Target, the GrdX protein from Acetomicrobium: MSFFYEIISNNPRIKSFPNCTYIEGPVLDVLIALRDKVHRGYRILSHPLTGNLPASRRLFLSVVVFKPSLQQEDHFVDLDSIKLVESALDIYRNSKPSFPLQSTKAMEDMQYLDEELIMPVLRQCGITSQEGVH

Starting binder, a miniprotein of 78 residues: NEFAGFSEEEVLEIFEKLLEKFVERLEKHGREFDKDLFEAMAAILLKVKPIARSPEQAERLLKIYFNIWWEEIEEEQQ

The two are predicted to dock like this:
């Protein structure tokens, strides 16, 4: 039986990962998609806006969500997940994000950091090198 | 897999060297290194320690963090 993990991300490095919902847009669009998932009964497994980056400078965000296989309907909402995503939205919007042109290296560095921040959660969820073998 | 190839002391040493350079840069630019900024930098260390798999990777991650925070601080003057 496979687990119902999903990655919501605007990071091109994560786009090819199994069960990735890729968002073409800013971090705000990732957070809105995340909120929609939480209202559909998903639980957040990786803190949004984690990693101690200034929210005004966060270009890439990857979040892992999980829907328990025992739930048959979208009516259960995890209260802790709601608090997390609403807090992240408030922080992001209040930071008034500004993204001046970034060098290719700066973009690559931010994408790399975002991937490294999510990898421990993915390992805990059993998303392993198997996805890279086939 | 839990087989990290180096110690928390190595990550701390790398962090301290990079922090020293960051503080020197602040001083050169007439900027204050207050307690809130120190706490933000210390939180970076706590985030990188469980992620890094080598001294080289730890240094790469920490440098990225310090550069991003430097850009945030520099923009405040404009």
């Amino acid at each position: 039986m496979s687990f119902f993990y999903e990655i919501i991300s605007n990071n091109p490095r994560i786009k090819s990962f199994p069960n990735c919902t890729y968002i073409e847009g800013p971090v705000l669009d990732v957070l809105i998609a995340l909120r929609d998932k939480v209202h559909r009964g998903y639980r957040i497994l990786s803190h949004p806006l984690t990693g101690n980056l200034p929210a005004s400078r966060r270009l890439f965000l990857s979040v892992v969500v999980f829907k328990p296989s025992l739930q048959q309907e979208d009516h259960f909402v995890d209260l802790d997940s709601i608090k997390l995503v609403e807090s992240a939205l408030d922080i992001y919007r209040n930071s008034k994000p500004s993204f001046p042109l970034q060098s290719t290296k700066a973009m690559e560095d931010m994408q790399y950091l975002d991937e490294e921040l999510i990898m421990p959660v993915l390992r805990q969820c059993g998303i392993t090198s198997q996805e890279g073998v086939h | 897999n839990e087989f990290a190839g180096f110690s928390e002391e190595e990550v701390l040493e790398i962090f301290e060297k990079l922090l020293e350079k960051f503080v020197e840069r602040l001083e050169k630019h007439g900027r204050e290194f207050d307690k809130d900024l120190f706490e933000a930098m210390a939180a970076i260390l706590l985030k990188v320690k469980p992620i890094a798999r080598s001294p080289e990777q730890a240094e790469r991650l920490l440098k990225i963090y310090f550069n991003i925070w430097w850009e945030e601080i520099e923009e405040e003057q404009q």

The site on the target had two parts. One was a helical face bearing D109, M110, Y112, L113, E116, L117, P120 and R123. The other was formed by loops, with G51, N52, L53, P54, S56 and R57 in one stretch and F99 and P100 in another. The binder met this surface with its second and third helices and the loop between them. All structures and effects described here were computed, and none was measured. Each variant was compared with the parent sequence, meaning the best design up to that point.

The first variant combined A43G, P50D and W69Y. In the binder, A43 lay against the target's N52, P50 had no lasting contact, and W69 rested on P54 and hydrogen-bonded to the N52 backbone. Predicted binding was enhanced, and this variant became the parent sequence. Y69 kept both interactions with a smaller ring, G43 only grazed N52, and D50 stayed clear of the target. These contacts did not explain the gain.

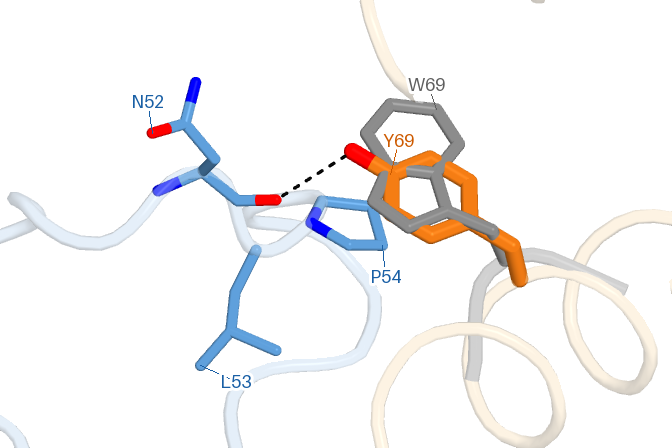
W69Y beside target N52, L53 and P54, with the old side chain in gray, the new one in orange and target residues in blue. Dashes in these pictures mark polar contacts in a single prediction; the discussion ignores those that don't recur across predictions.

The next variant carried H29N, R60K and Y69W. H29 lay away from the interface, R60 leaned on the target's Y112, and Y69 engaged N52 and P54. Relative to the parent sequence, predicted affinity was neither raised nor lowered, so the parent was kept. K60 and W69 reproduced the old contacts, suggesting that either basic residue could serve at 60 and either large aromatic at 69.

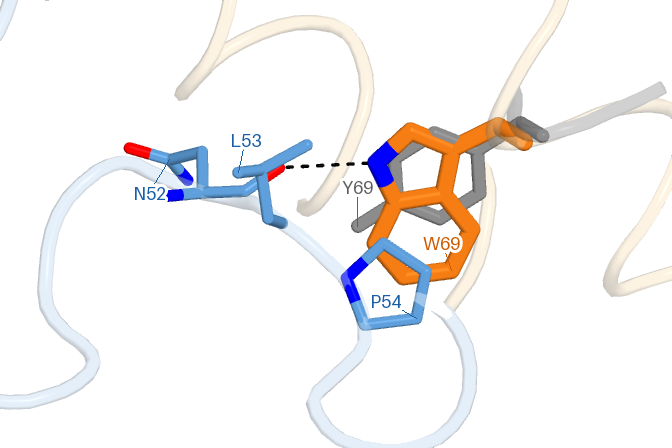
Y69W with target N52, L53 and P54.

K47T, Q57N and E71L altered three binder residues that touched the target. K47 lay on G51 and L117, Q57 hydrogen-bonded to Y112 and E116, and E71 paired with the target's R57. Once these changes were introduced, the modelled interaction strengthened, and the variant became the parent sequence. T47 stayed on G51 and added a hydrogen bond to N52, N57 kept both hydrogen bonds, and L71 settled against F99 and P100. Binder G43 also gained a backbone hydrogen bond to N52, and E72 a salt bridge with R57. Better bonding to the loop and new nonpolar contact may both have helped, but no change was isolated.

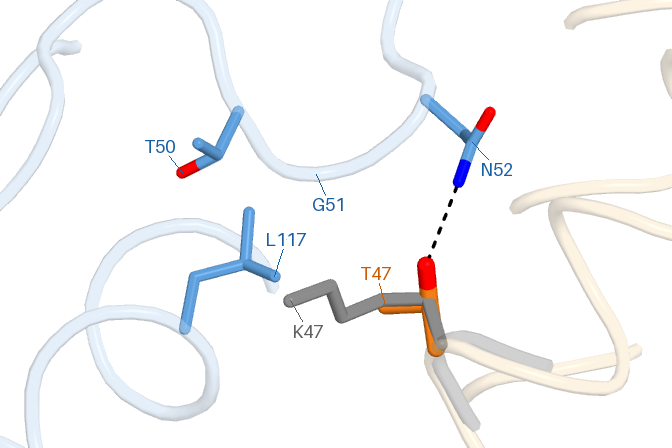
K47T with target T50, G51, N52 and L117.

R60L, Y69H and E72Q replaced the arginine on Y112, the tyrosine on N52 and P54, and a glutamate that touched P54, hydrogen-bonded to S56 and paired with R57. In predicted binding, the advantage went to the parent sequence. L60 still reached Y112, but H69 lost steady contact and Q72 only brushed S56 and R57. Binder L61, I68 and L71 also lost some packing. Loosening two neighboring holds on the target loop was a plausible cause.

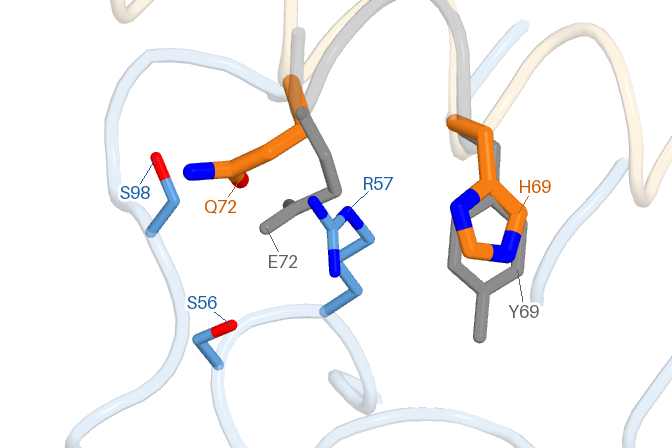
E72Q and Y69H with target S56, R57 and S98, the old binder superimposed on the new pose.

H29N, M41L and I44V involved two residues without regular target contact and one, I44, that skimmed N52. The prediction was that binding would be essentially unchanged, and the parent sequence stood. The new residues were equally uninvolved. Binder L71 exchanged its contact with F99 and P100 for a backbone hydrogen bond to R57, at no evident cost.

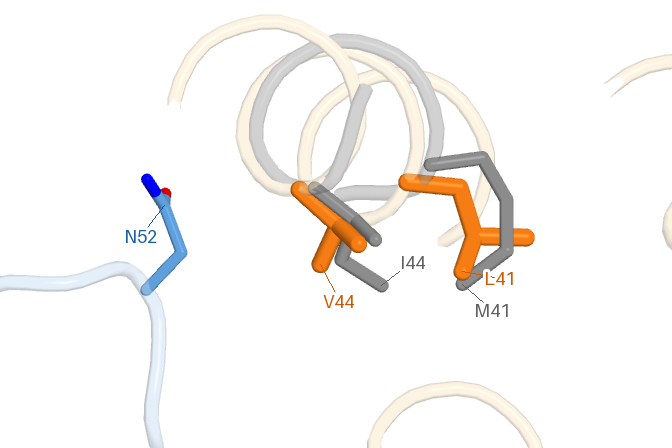
I44V and M41L with target N52.

R60K, I64D and L71M changed the residues lying on the target's Y112, on D109, and on F99 and P100, respectively. With these included, the binder was expected to fall far short of the parent sequence. K60 gained a salt bridge to D109 but approached the target's K105, and M71 left the nonpolar patch. D64 placed a carboxylate beside that of D109, and binder L61 lost Y112 and L113. Since R60K had been tolerated earlier, repulsion at 64 was the leading suspect.

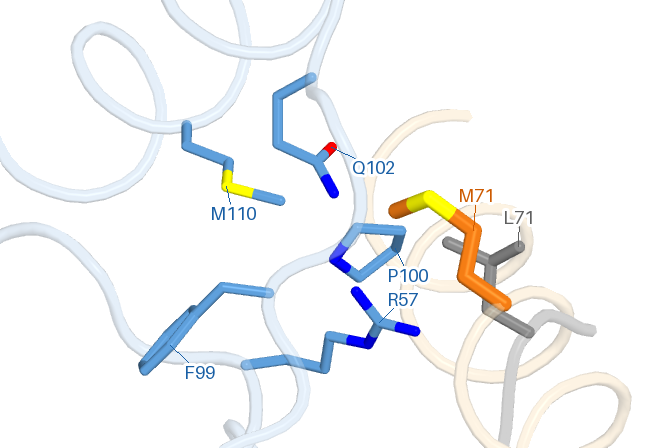
L71M with target R57, F99, P100, Q102 and M110.

Another variant joined A4P and D34T, in binder loops away from the target, with I44V at the fringe of N52. Computed binding was preserved, and the parent sequence was retained. The new side chains added no contacts, and L71 again traded F99 and P100 for a backbone bond to R57. These peripheral positions appeared to have little influence.

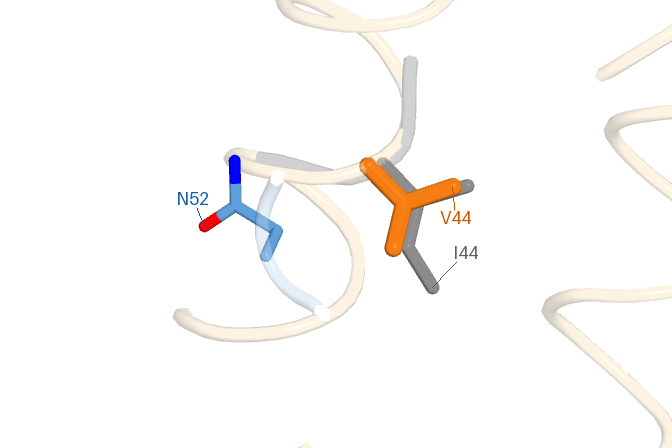
I44V with target N52.

F6V, L71G and E72Q came next. F6 had no persistent target contact, L71 covered F99 and P100, and E72 held P54, S56 and R57. Predicted affinity was lower than that of the parent sequence. G71 and Q72 retained only glancing contacts. Glycine removes a packing surface and tends to destabilize a helix, which may have compounded the loss of the salt bridge.

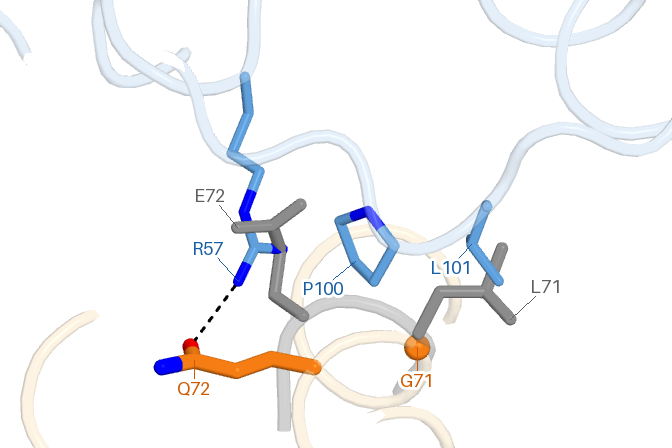
E72Q and L71G with target R57, P100 and L101, the old binder overlaid on the new pose.

I64K, I68M and E75I all fell on the third helix. I64 touched D109, I68 nestled among L53, P54, R57 and M110, and E75 paired with R57. Once they were introduced, the modelled interaction weakened. K64 formed a salt bridge with D109, though close to the like-charged K105, and I75 reached F99 and P100. However, M68 kept only L53 and M110, and binder N57 lost its bond to E116. The new contacts apparently could not make up for a poorer fit at the center.

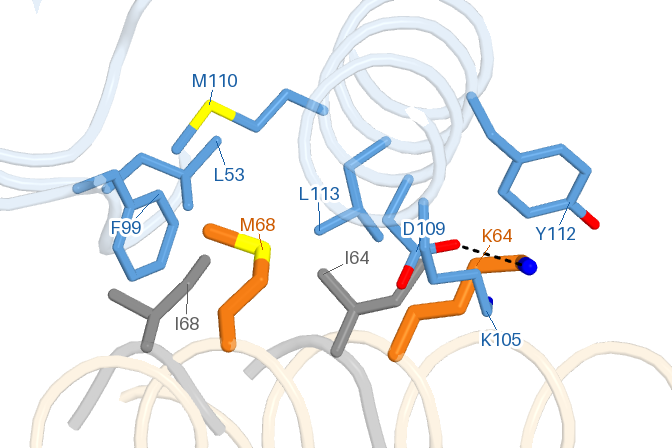
I68M and I64K with target L53, F99, K105, D109, M110, Y112 and L113.

R53K, I64F and E72R were then combined. Binder R53 paired with E116 while lying near the target's R123, I64 touched D109, and E72 paired with R57. The predicted advantage lay heavily with the parent sequence. F64 spread onto M110 and L113, but K53 lost its salt bridge, R72 scarcely met the loop, and binder N57 and L61 both lost E116. Bringing a positive charge toward the target's R57 was probably unfavorable, and the bulky ring may have disturbed neighboring contacts.

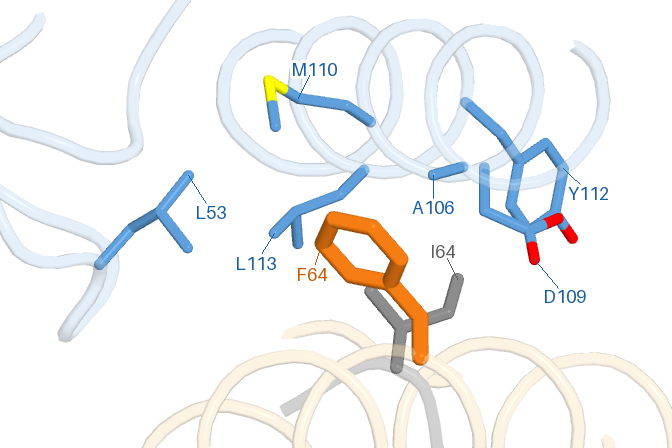
I64F with target L53, A106, D109, M110, Y112 and L113.

R60G, L61A and L71I affected the arginine on Y112, the leucine spanning Y112, L113 and E116, and the leucine on F99 and P100. The prediction was that binding would be much weaker. G60 made no steady contact, A61 hardly reached the target helix, and I71 merely grazed R57. Shortening two adjacent side chains probably stripped away too much of the packing around Y112 and L113.

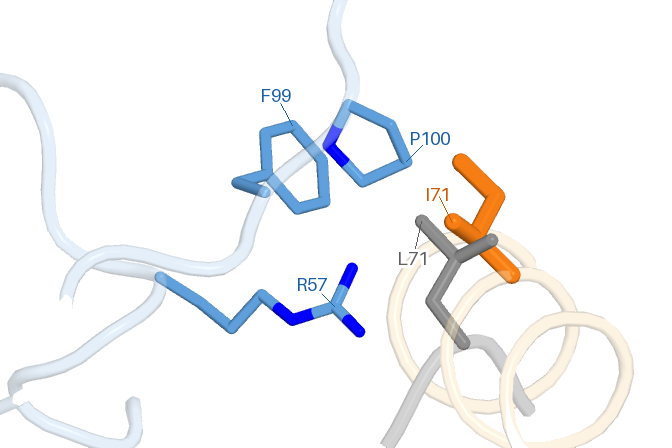
L71I with target R57, F99 and P100.

I51M, R60H and E72R replaced residues lying on E116, L117 and P120, on Y112, and on P54, S56 and R57, respectively. A binder including them was expected to perform far below the parent sequence. M51 lost P120, H60 stayed on Y112, and R72 kept only P54, while binder N57, L61 and L71 each lost a contact. Charge reversal at 72 had now accompanied two large losses, consistent with repulsion by the target's R57.

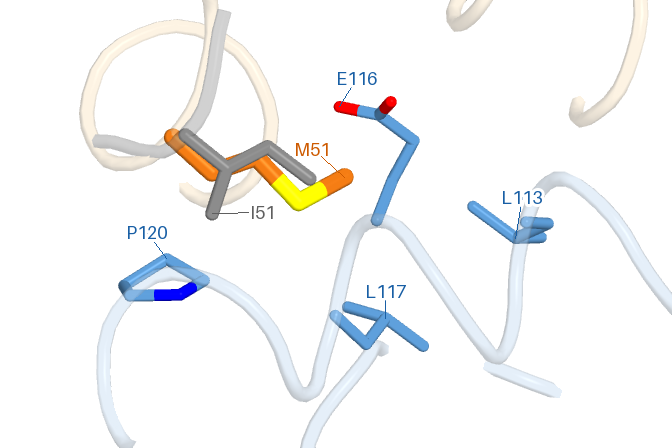
I51M with target L113, E116, L117 and P120.

A further variant carried T47N, R53E and I68M. T47 engaged G51 and N52, R53 paired with E116, and I68 sat among L53, P54, R57 and M110. Predicted binding was sharply diminished. E53 found a salt bridge with R123 in place of the one with E116, N47 lost the bond to N52, and M68 again missed P54. Methionine may have been the wrong shape for this hollow, though the other changes could have shared the cost.

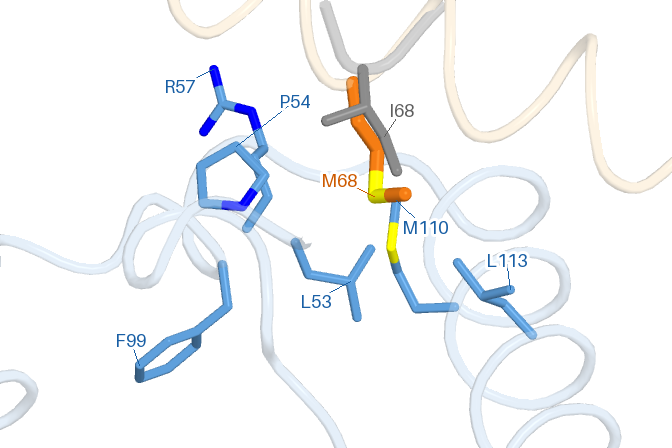
I68M with target L53, P54, R57, F99, M110 and L113.

I68G, L71F and E75L changed that central isoleucine, the leucine on F99 and P100, and the glutamate paired with R57. Predicted affinity fell far below that of the parent sequence. No reliable bound arrangement emerged, so new contacts could not be assigned. Glycine at 68 would be expected to empty the hollow and weaken the helix, but F71 could also have contributed.

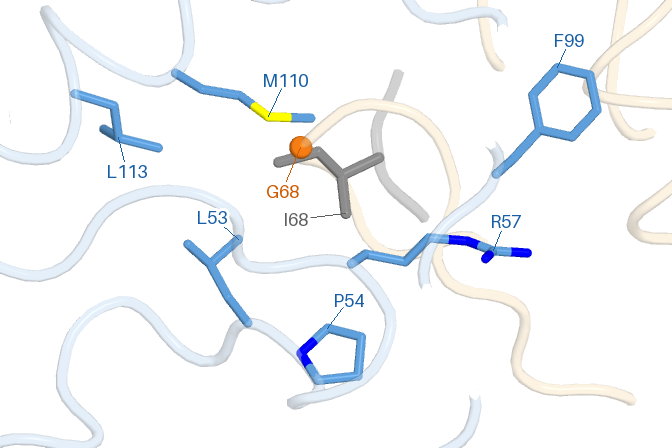
I68G with target L53, P54, R57, F99, M110 and L113.

T47V, I68V and E75L altered the threonine on G51 and N52, the central isoleucine, and the same glutamate. With these in place, the modelled interaction persisted about unaltered, and the parent sequence remained. V68 kept all four partners, suggesting that a compact, branched side chain suited the hollow. V47 lost its hydrogen bond and L75 its salt bridge, so neither interaction seemed essential. The backbone bond to N52 shifted from binder G43 to A40.

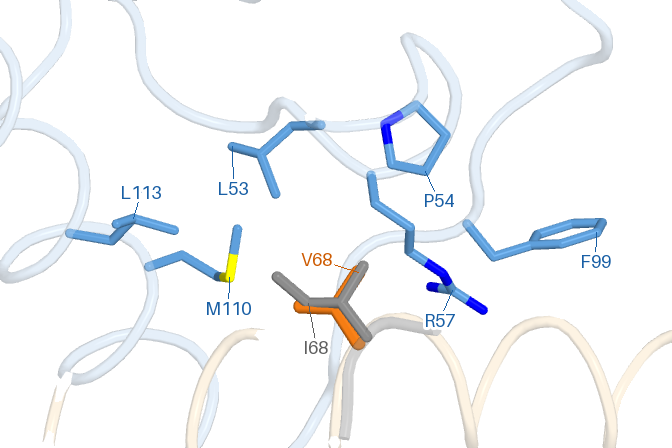
I68V with target L53, P54, R57, F99, M110 and L113.

R53F, L61N and E72M replaced the arginine paired with E116, the leucine across Y112, L113 and E116, and the glutamate paired with R57. In computed binding, the parent sequence had the advantage. N61 hydrogen-bonded to E116 but lost Y112, F53 made only slight contact, and M72 lay on P54 and R57 without polar bonds. One new hydrogen bond probably could not offset two lost salt bridges and reduced packing.

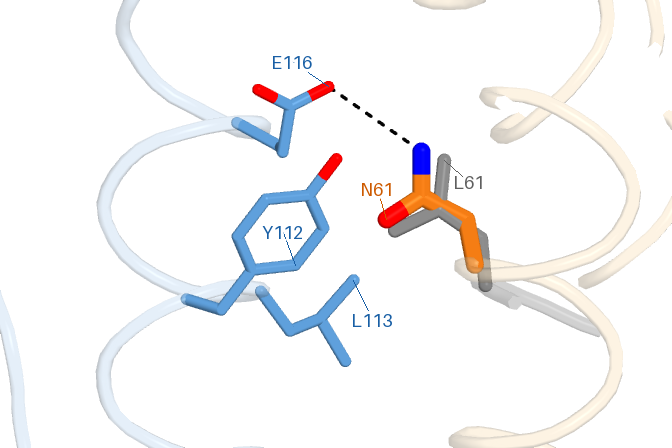
L61N with target Y112, L113 and E116.

I68V, E72Q and E75A changed the central isoleucine and both glutamates paired with the target's R57. The prediction was for binding to stay about the same, and the parent sequence was kept. V68 again held all four partners, Q72 touched only P54, and A75 barely reached R57. Both salt bridges were thus dispensable here, which implied that the earlier losses with E72Q depended on the accompanying changes.

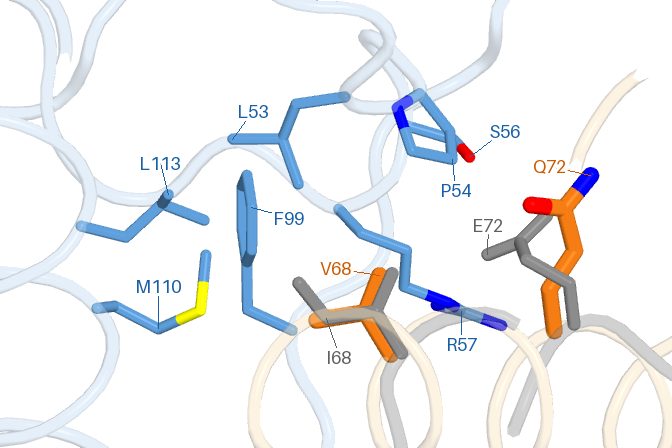
I68V and E72Q with target L53, P54, S56, R57, F99, M110 and L113.

The best design overall was the third variant, which carried A43G, K47T, P50D, Q57N, W69Y and E71L. It was predicted to bind better than the starting binder, with a confidently modelled interface.

Final sequence: NEFAGFSEEEVLEIFEKLLEKFVERLEKHGREFDKDLFEAMAGILLTVKDIARSPENAERLLKIYFNIYWLEIEEEQQ

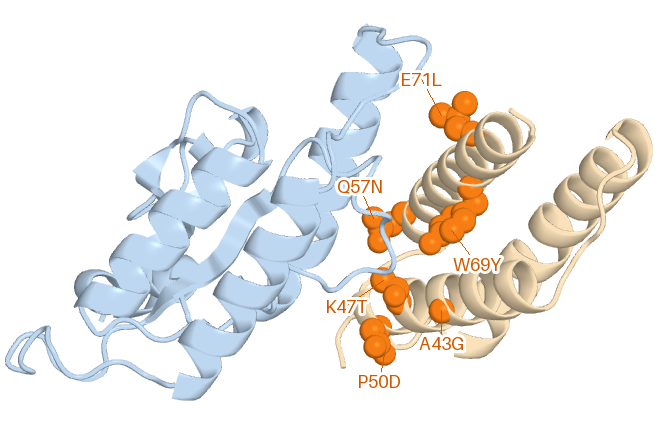
The whole final complex, with the target in pale blue, the binder in pale orange and the side chains that differ from the start as orange spheres.

Taken together, the predictions favored a nonpolar center on the binder's third helix, with isoleucine or valine at 68 among the target's L53, P54, R57 and M110, leucine at 61 across Y112 and L113, and isoleucine at 64. Against the target loop, they favored tyrosine or tryptophan at 69, alongside the unvaried Y65, each bonding to the backbone. The best design also placed small residues at 43 and 47 near N52, I51 on L117 and P120, R53 and N57 toward E116, and R60 on Y112, where lysine also served. Leucine suited 71, although its contact with F99 and P100 was not essential. Glutamates at 72 and 75 complemented R57 but could be made neutral.

The predictions argued against arginine at 72, a charged or bulky residue at 64, methionine at 68, histidine at 69, a short or polar residue at 61, and glycine along the contact face of the third helix. Because every variant carried three changes, each of these preferences remained an inference.